Q: The target is a 2Fe-2S ferredoxin-type domain-containing protein from Deltaproteobacteria, and the design is a 75-residue minibinder.

Target: MPKLKLEPNGPLIEAPRKSNLLRVLLDRDIPVGNACGGKGLCASCKLTVLEGIKNLSAPNDTEAALAERNSLQKNERISCQTKLLGDVTITTSYWTEDLFDDKD

Starting design: QKKSKRELMVELVKNINKLEISFDKEAAKAIIELLKILAKRMSKKSFRNIYENFSGILKEHAPEALKFMEEYLSQ

Here is the predicted structure of the unmutated complex.
């Protein structure tokens, strides 16, 4: 079963192969931007891939257009347009080092 | 009732999403209140990362929230 590691200090999430990446995260209450609601109309759900980028589905035409329009880096993916195929490590700048700390 | 930092960040992102897609005065108010709570419960380094990521949206749609963040980070 594919494993999705969130950095920094985030959980290791298991999800079925071909799961929608944005959906996996939202179902587990992970804060990810999704202004268009995952419809492929915005880049709010952009994530950075630290490891395992080839374990994600290849960008479709919708994602490629969004990537060009929003000047995405090569290691960035639009998560609502991305399927999980194997082990991946992801981050975004607003996942701060103490966000996933349960020490409140 | 106390919400976790993760729950507060989920709510912050939800309200920021509302600003991107529609005029929403209530979302701007909620963002300011959430930022005040988060400032007390995370390091300034963590808070600065949030500021850097969302400052563009806040500058355009919730400048009072951006002003709060900048004032807090300058202390």
């Amino acid at each position: 079963m594919p494993k999705l590691k969130l950095e920094p200090n985030g959980p290791l999430i298991e999800a079925p192969r071909k799961s929608n990446l944005l959906r996996v995260l939202l179902d587990r209450d992970i804060p990810v931007g999704n202004a268009c609601g995952g419809k492929g109309l915005c880049a709010s759900c952009k994530l950075t891939v630290l490891e395992g980028i080839k374990n994600l589905s290849a960008p479709n035409d919708t994602e490629a257009a969004l990537a060009e329009r929003n000047s995405l880096q090569k290691n960035e993916r639009i998560s609502c347009q991305t399927k999980l195929l194997g082990d991946v490590t992801i981050t975004t700048s607003y996942w701060t080092e103490d966000l996933f700390d349960d020490k409140d | 009732q106390k919400k976790s930092k993760r729950e507060l960040m989920v709510e912050l992102v939800k309200n920021i999403n509302k600003l991107e897609i529609s005029f929403d005065k209530e979302a701007a108010k909620a963002i300011i209140e959430l930022l005040k709570i988060l400032a007390k419960r995370m390091s300034k380094k963590s808070f600065r990362n949030i500021y850097e990521n969302f400052s563009g949206i806040l500058k355009e749609h919730a400048p009072e929230a951006l002003k709060f963040m900048e004032e807090y980070l300058s202390q």

How does the binder sit?

A: Its first helix lies against target P31, N34 and A35 and reaches Y94, L99 and F100. Its third helix meets target S93, Y94, T96 and D98, while binder R41 forms a salt bridge with D104 in the target's acidic tail. All structures here are modeled, and every effect on binding is predicted rather than measured.

Q: What happens with V13->I/D24->S in the binder?

A: V13 grazes target P31, V32, G33 and Y94, and D24 has no lasting contact. The variant outperforms the start in silico and becomes the running best. I13 packs against P31 and Y94, perhaps filling space better, though neither replacement is tested alone.

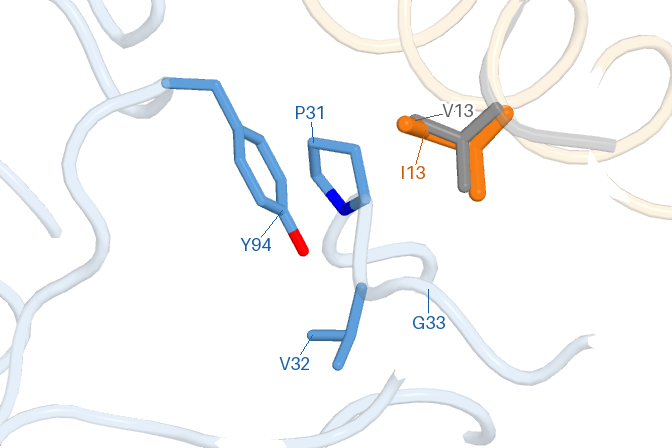
V13->I is shown near target P31, V32, G33 and Y94, with the old side chain gray, the new one orange and target residues blue. The close-ups each come from a single predicted structure, whose polar contacts are dashed; the text counts only contacts that most of the models share.

Q: And S43->E?

A: The S43 backbone hydrogen-bonds to target D98. Predicted binding is weaker. The bond survives, so the cost may lie in bringing negative charge toward the acidic tail.

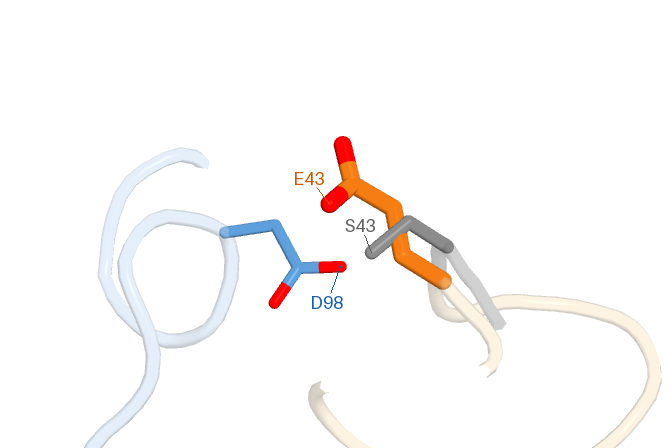
S43->E is shown beside target D98.

Q: What about S46->G?

A: S46 rests on target T96 and hydrogen-bonds to D98. This variant comes out behind in the prediction. Glycine only brushes T96, and binder N53 loses its packing against target S93. The missing hydroxyl and a looser helix could both matter.

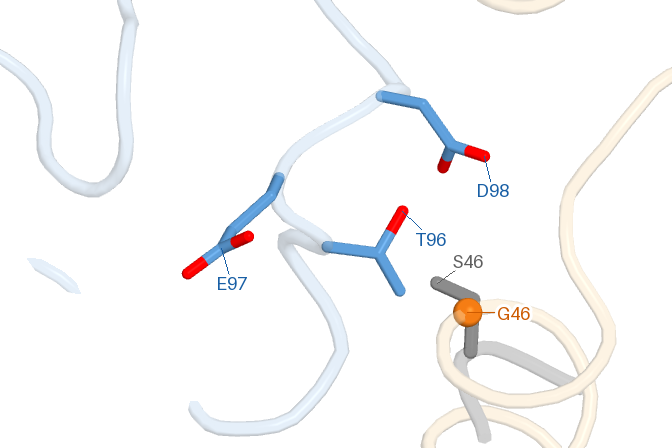
S46->G is shown with target T96, E97 and D98.

Q: How does K5->N fare?

A: K5 hydrogen-bonds to the backbone of target D98. The replacement is computed to be unfavorable. Asparagine bonds to D98 and touches L99, and binder R6 gains a salt bridge to target D102, but losing a positive charge may outweigh these.

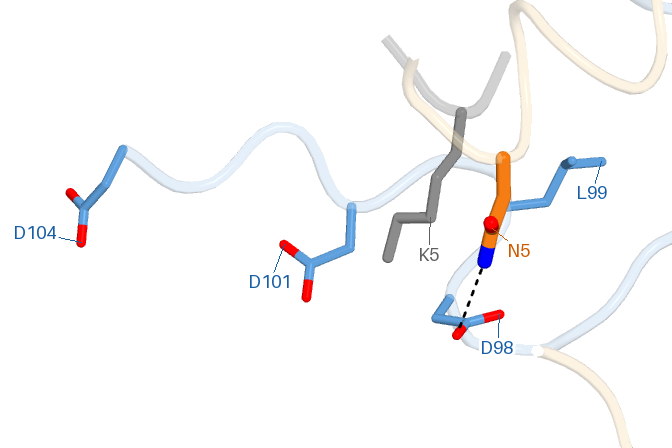
K5->N is shown among target D98, L99, D101 and D104.

Q: And S4->E/S43->P?

A: S4 has no stable partner, while S43 has its backbone bond to target D98. The pair underperforms in silico. E4 finds no partner, and proline, lacking an amide hydrogen, merely grazes D98. Either could be responsible, despite new contacts from binder K2 and K5 to the target's tail.

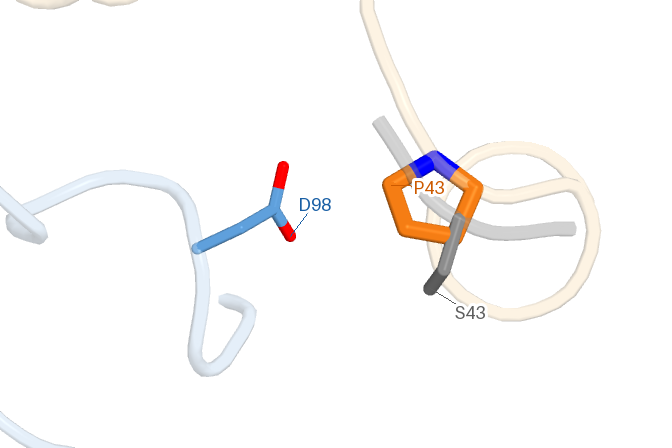
S43->P is shown next to target D98.

Q: What does S4->Y do?

A: Serine makes no lasting contact from this loop. With tyrosine, predicted binding is stronger, and the variant becomes the running best. Y4 packs against target D102 and D104, probably because its ring spans a gap that serine cannot.

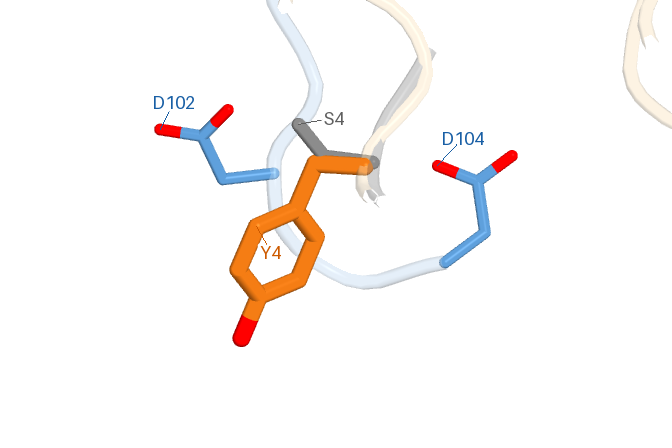
S4->Y is shown with target D102 and D104.

Q: What about K5->M?

A: Lysine donates a hydrogen bond to the target's D98 backbone. The replacement is expected to reduce affinity greatly. Methionine lies against D98 and L99 without that bond, and binder N53 loses contacts with target S93. As with asparagine, the missing charge is a likely cause.

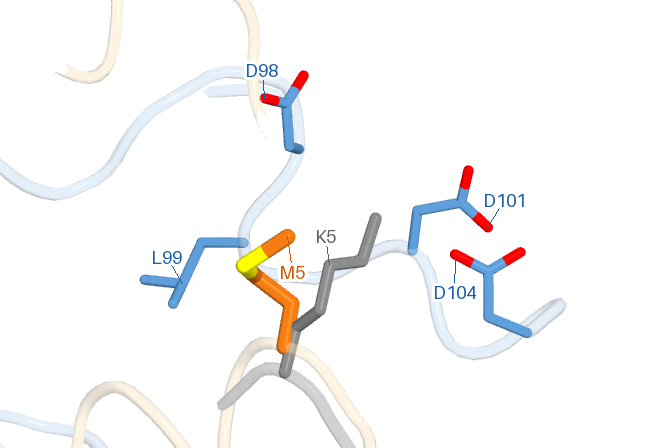
K5->M is shown among target D98, L99, D101 and D104.

Q: And R41->K/F54->L?

A: In the running best, R41 only skims target D104, and F54 packs against target Y94. The variant comes out far behind in the prediction. K41 still skims D104, but L54 loses contact. That suggests the missing ring matters, though the two effects are not separated.

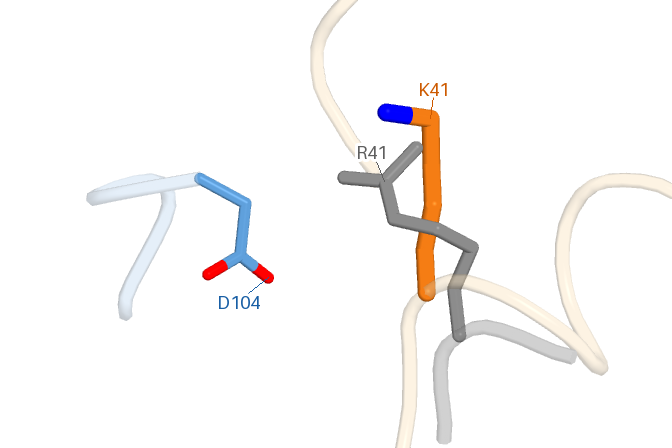
R41->K is shown near target D104.

Q: How about Y4->H/F54->M?

A: Y4 lies against target D102 and D104, and F54 against target Y94. Predicted binding is much weaker. Histidine has no steady hold on the tail, while methionine still reaches Y94. Lost tail packing may contribute, as may the loss of phenylalanine's ring.

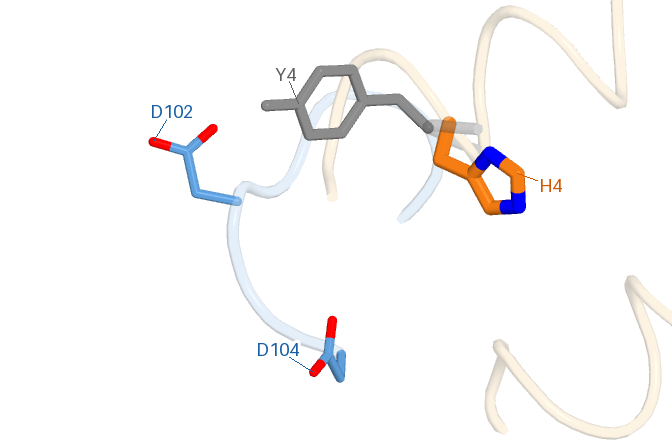
Y4->H is shown with target D102 and D104.

Q: What comes of R6->Q/M42->Q/F54->W?

A: R6 touches target F100, M42 brushes target T96 and D98, and F54 meets target Y94. The combination is computed to be unfavorable. Q6 adds target P31 and a bond to the D29 backbone, Q42 stays peripheral, and W54 keeps Y94. However, binder M9 and I13 lose Y94, and N53 loses its bond to the target's S93 backbone, possibly through crowding by tryptophan.

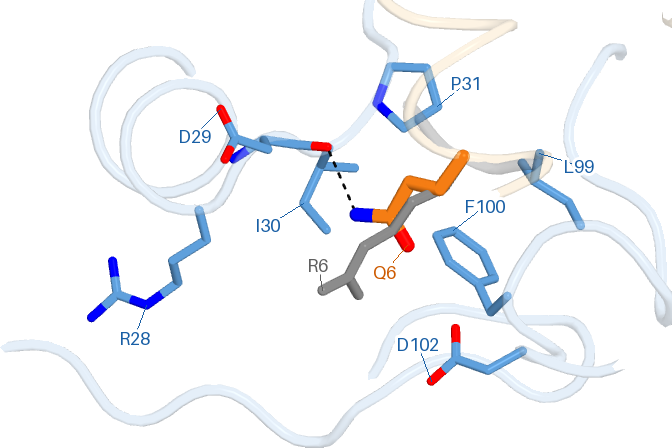
R6->Q is shown with target residues including D29, P31 and F100.

Q: And Y4->S/E20->Q/I21->Q?

A: Y4 contacts target D102 and D104, while E20 rests on target A35 and I21 grazes it. This variant underperforms in silico. S4 releases the tail, Q20 only skims A35, and Q21 bonds to its backbone. Binder N53 also loses its bond to the target's S93 backbone. Removing tyrosine is one plausible cause.

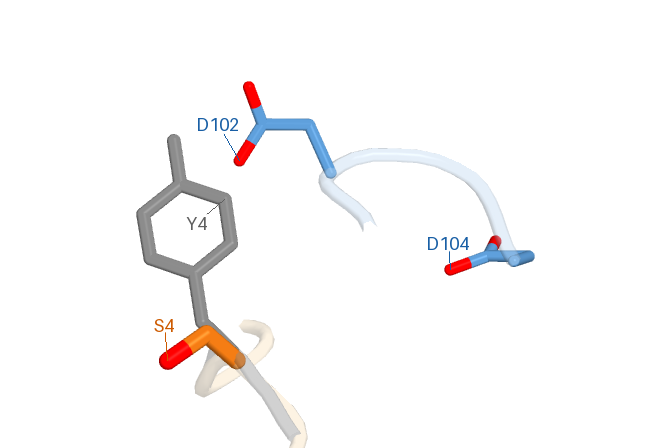
Y4->S is shown beside target D102 and D104.

Q: What about Y4->D/I13->W/N53->E?

A: Y4 holds the tail, I13 touches target P31, V32 and Y94, and N53 bonds to the side chain and backbone of target S93. The set is expected to reduce affinity sharply. D4 puts like charge near target D102, W13 extends to target G33 and S44, and E53 loses the backbone bond. Binder K5, S43 and S46 all lose their bonds to target D98, so repulsion or bulk may be displacing the tail.

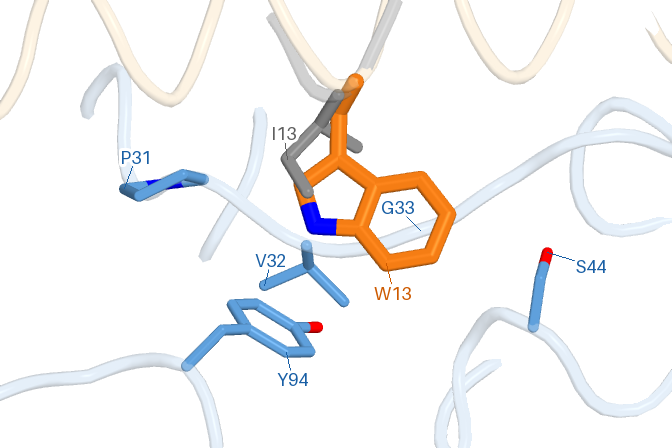
I13->W is shown with target P31, V32, G33, S44 and Y94.

Q: And E20->Q alone?

A: E20 sits against target A35. The variant comes out ahead in the prediction and becomes the running best. Glutamine hardly reaches A35, so contacts do not explain the gain. Shedding negative charge may help.

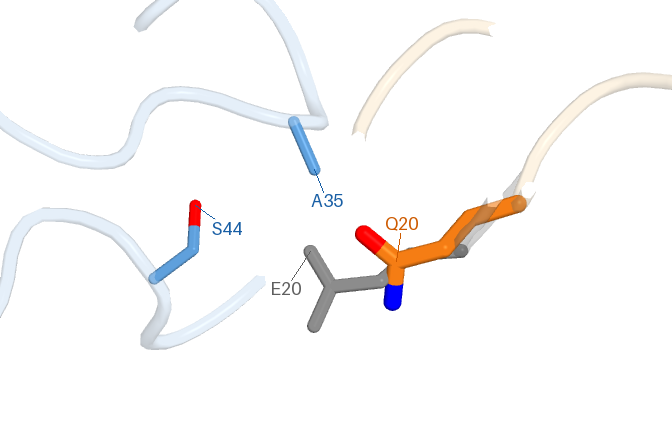
E20->Q is shown near target A35 and S44.

Q: How does V10->M/N17->M/N49->L fare?

A: V10 touches target D29 and P31, N17 touches target A35, and N49 meets target T96 and bonds to the S93 backbone. The variant outperforms the running best in silico and takes its place. On the target, M10 now covers L26 and P31, M17 covers G33, N34 and A35, and L49 covers Y94 and T96. Broader nonpolar packing probably helps, though no single replacement can be credited.

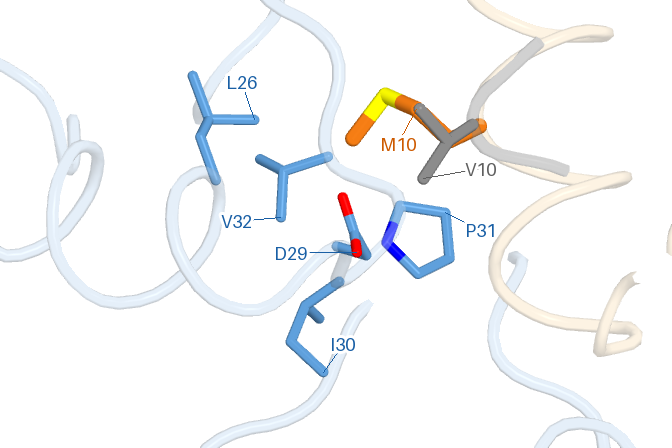
V10->M is shown with target L26, D29, I30, P31 and V32.

Q: What does M10->E do?

A: M10 lies against target L26 and P31. Predicted binding is weaker with glutamate. It keeps P31 but trades L26 for the like-charged D29, so repulsion and lost nonpolar contact are likely reasons.

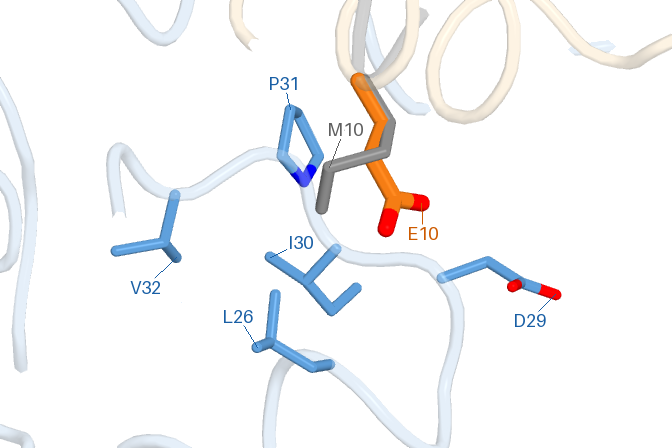
M10->E is shown with target L26, D29, I30, P31 and V32.

Q: And Y4->E?

A: Y4 now packs along target D102, K103 and D104. The replacement is computed to be strongly unfavorable. E4 sits close to D102, binder K5 loses its salt bridge to target D101, and binder R6 leaves target F100. The acid probably repels the tail that the ring supported.

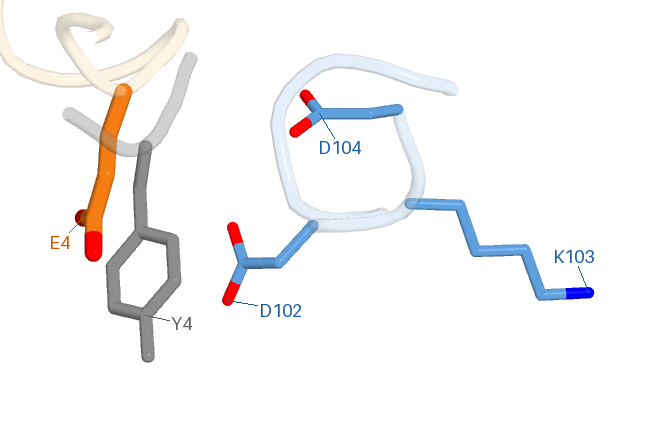
Y4->E is shown beside target D102, K103 and D104.

Q: Which design is best overall?

A: The one carrying S4->Y/V10->M/V13->I/N17->M/E20->Q/D24->S/N49->L. Its predicted binding is far stronger than the start's, and its interface is modeled with confidence.

Final design: QKKYKRELMMELIKNIMKLQISFSKEAAKAIIELLKILAKRMSKKSFRLIYENFSGILKEHAPEALKFMEEYLSQ

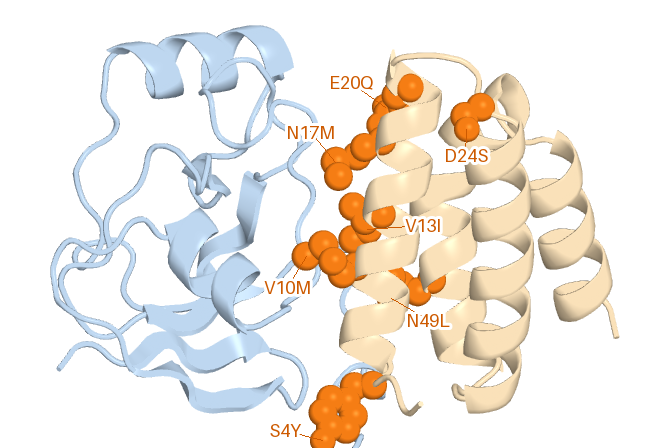
The final complex is shown with the target pale blue, the binder pale orange and side chains that differ from the start as orange spheres.

Q: What does this target want from a binder?

A: Along the target's acidic tail, the predictions favor tyrosine at binder position 4, lysine at 5, and serines at 43 and 46 bonding to target D98. They favor nonpolar side chains over the target's L26, P31 and G33 to A35, supplied by binder M10, I13 and M17, with neutral glutamine at 20. Around target S93, Y94 and T96, they favor binder L49, N53 and F54, though these three, like I13 and M17, are judged only in combinations.

They disfavor acids at binder positions 4, 10 and 43, removing the charge at 5, and gaining contacts at the expense of the hydrogen bonds to target S93 and D98.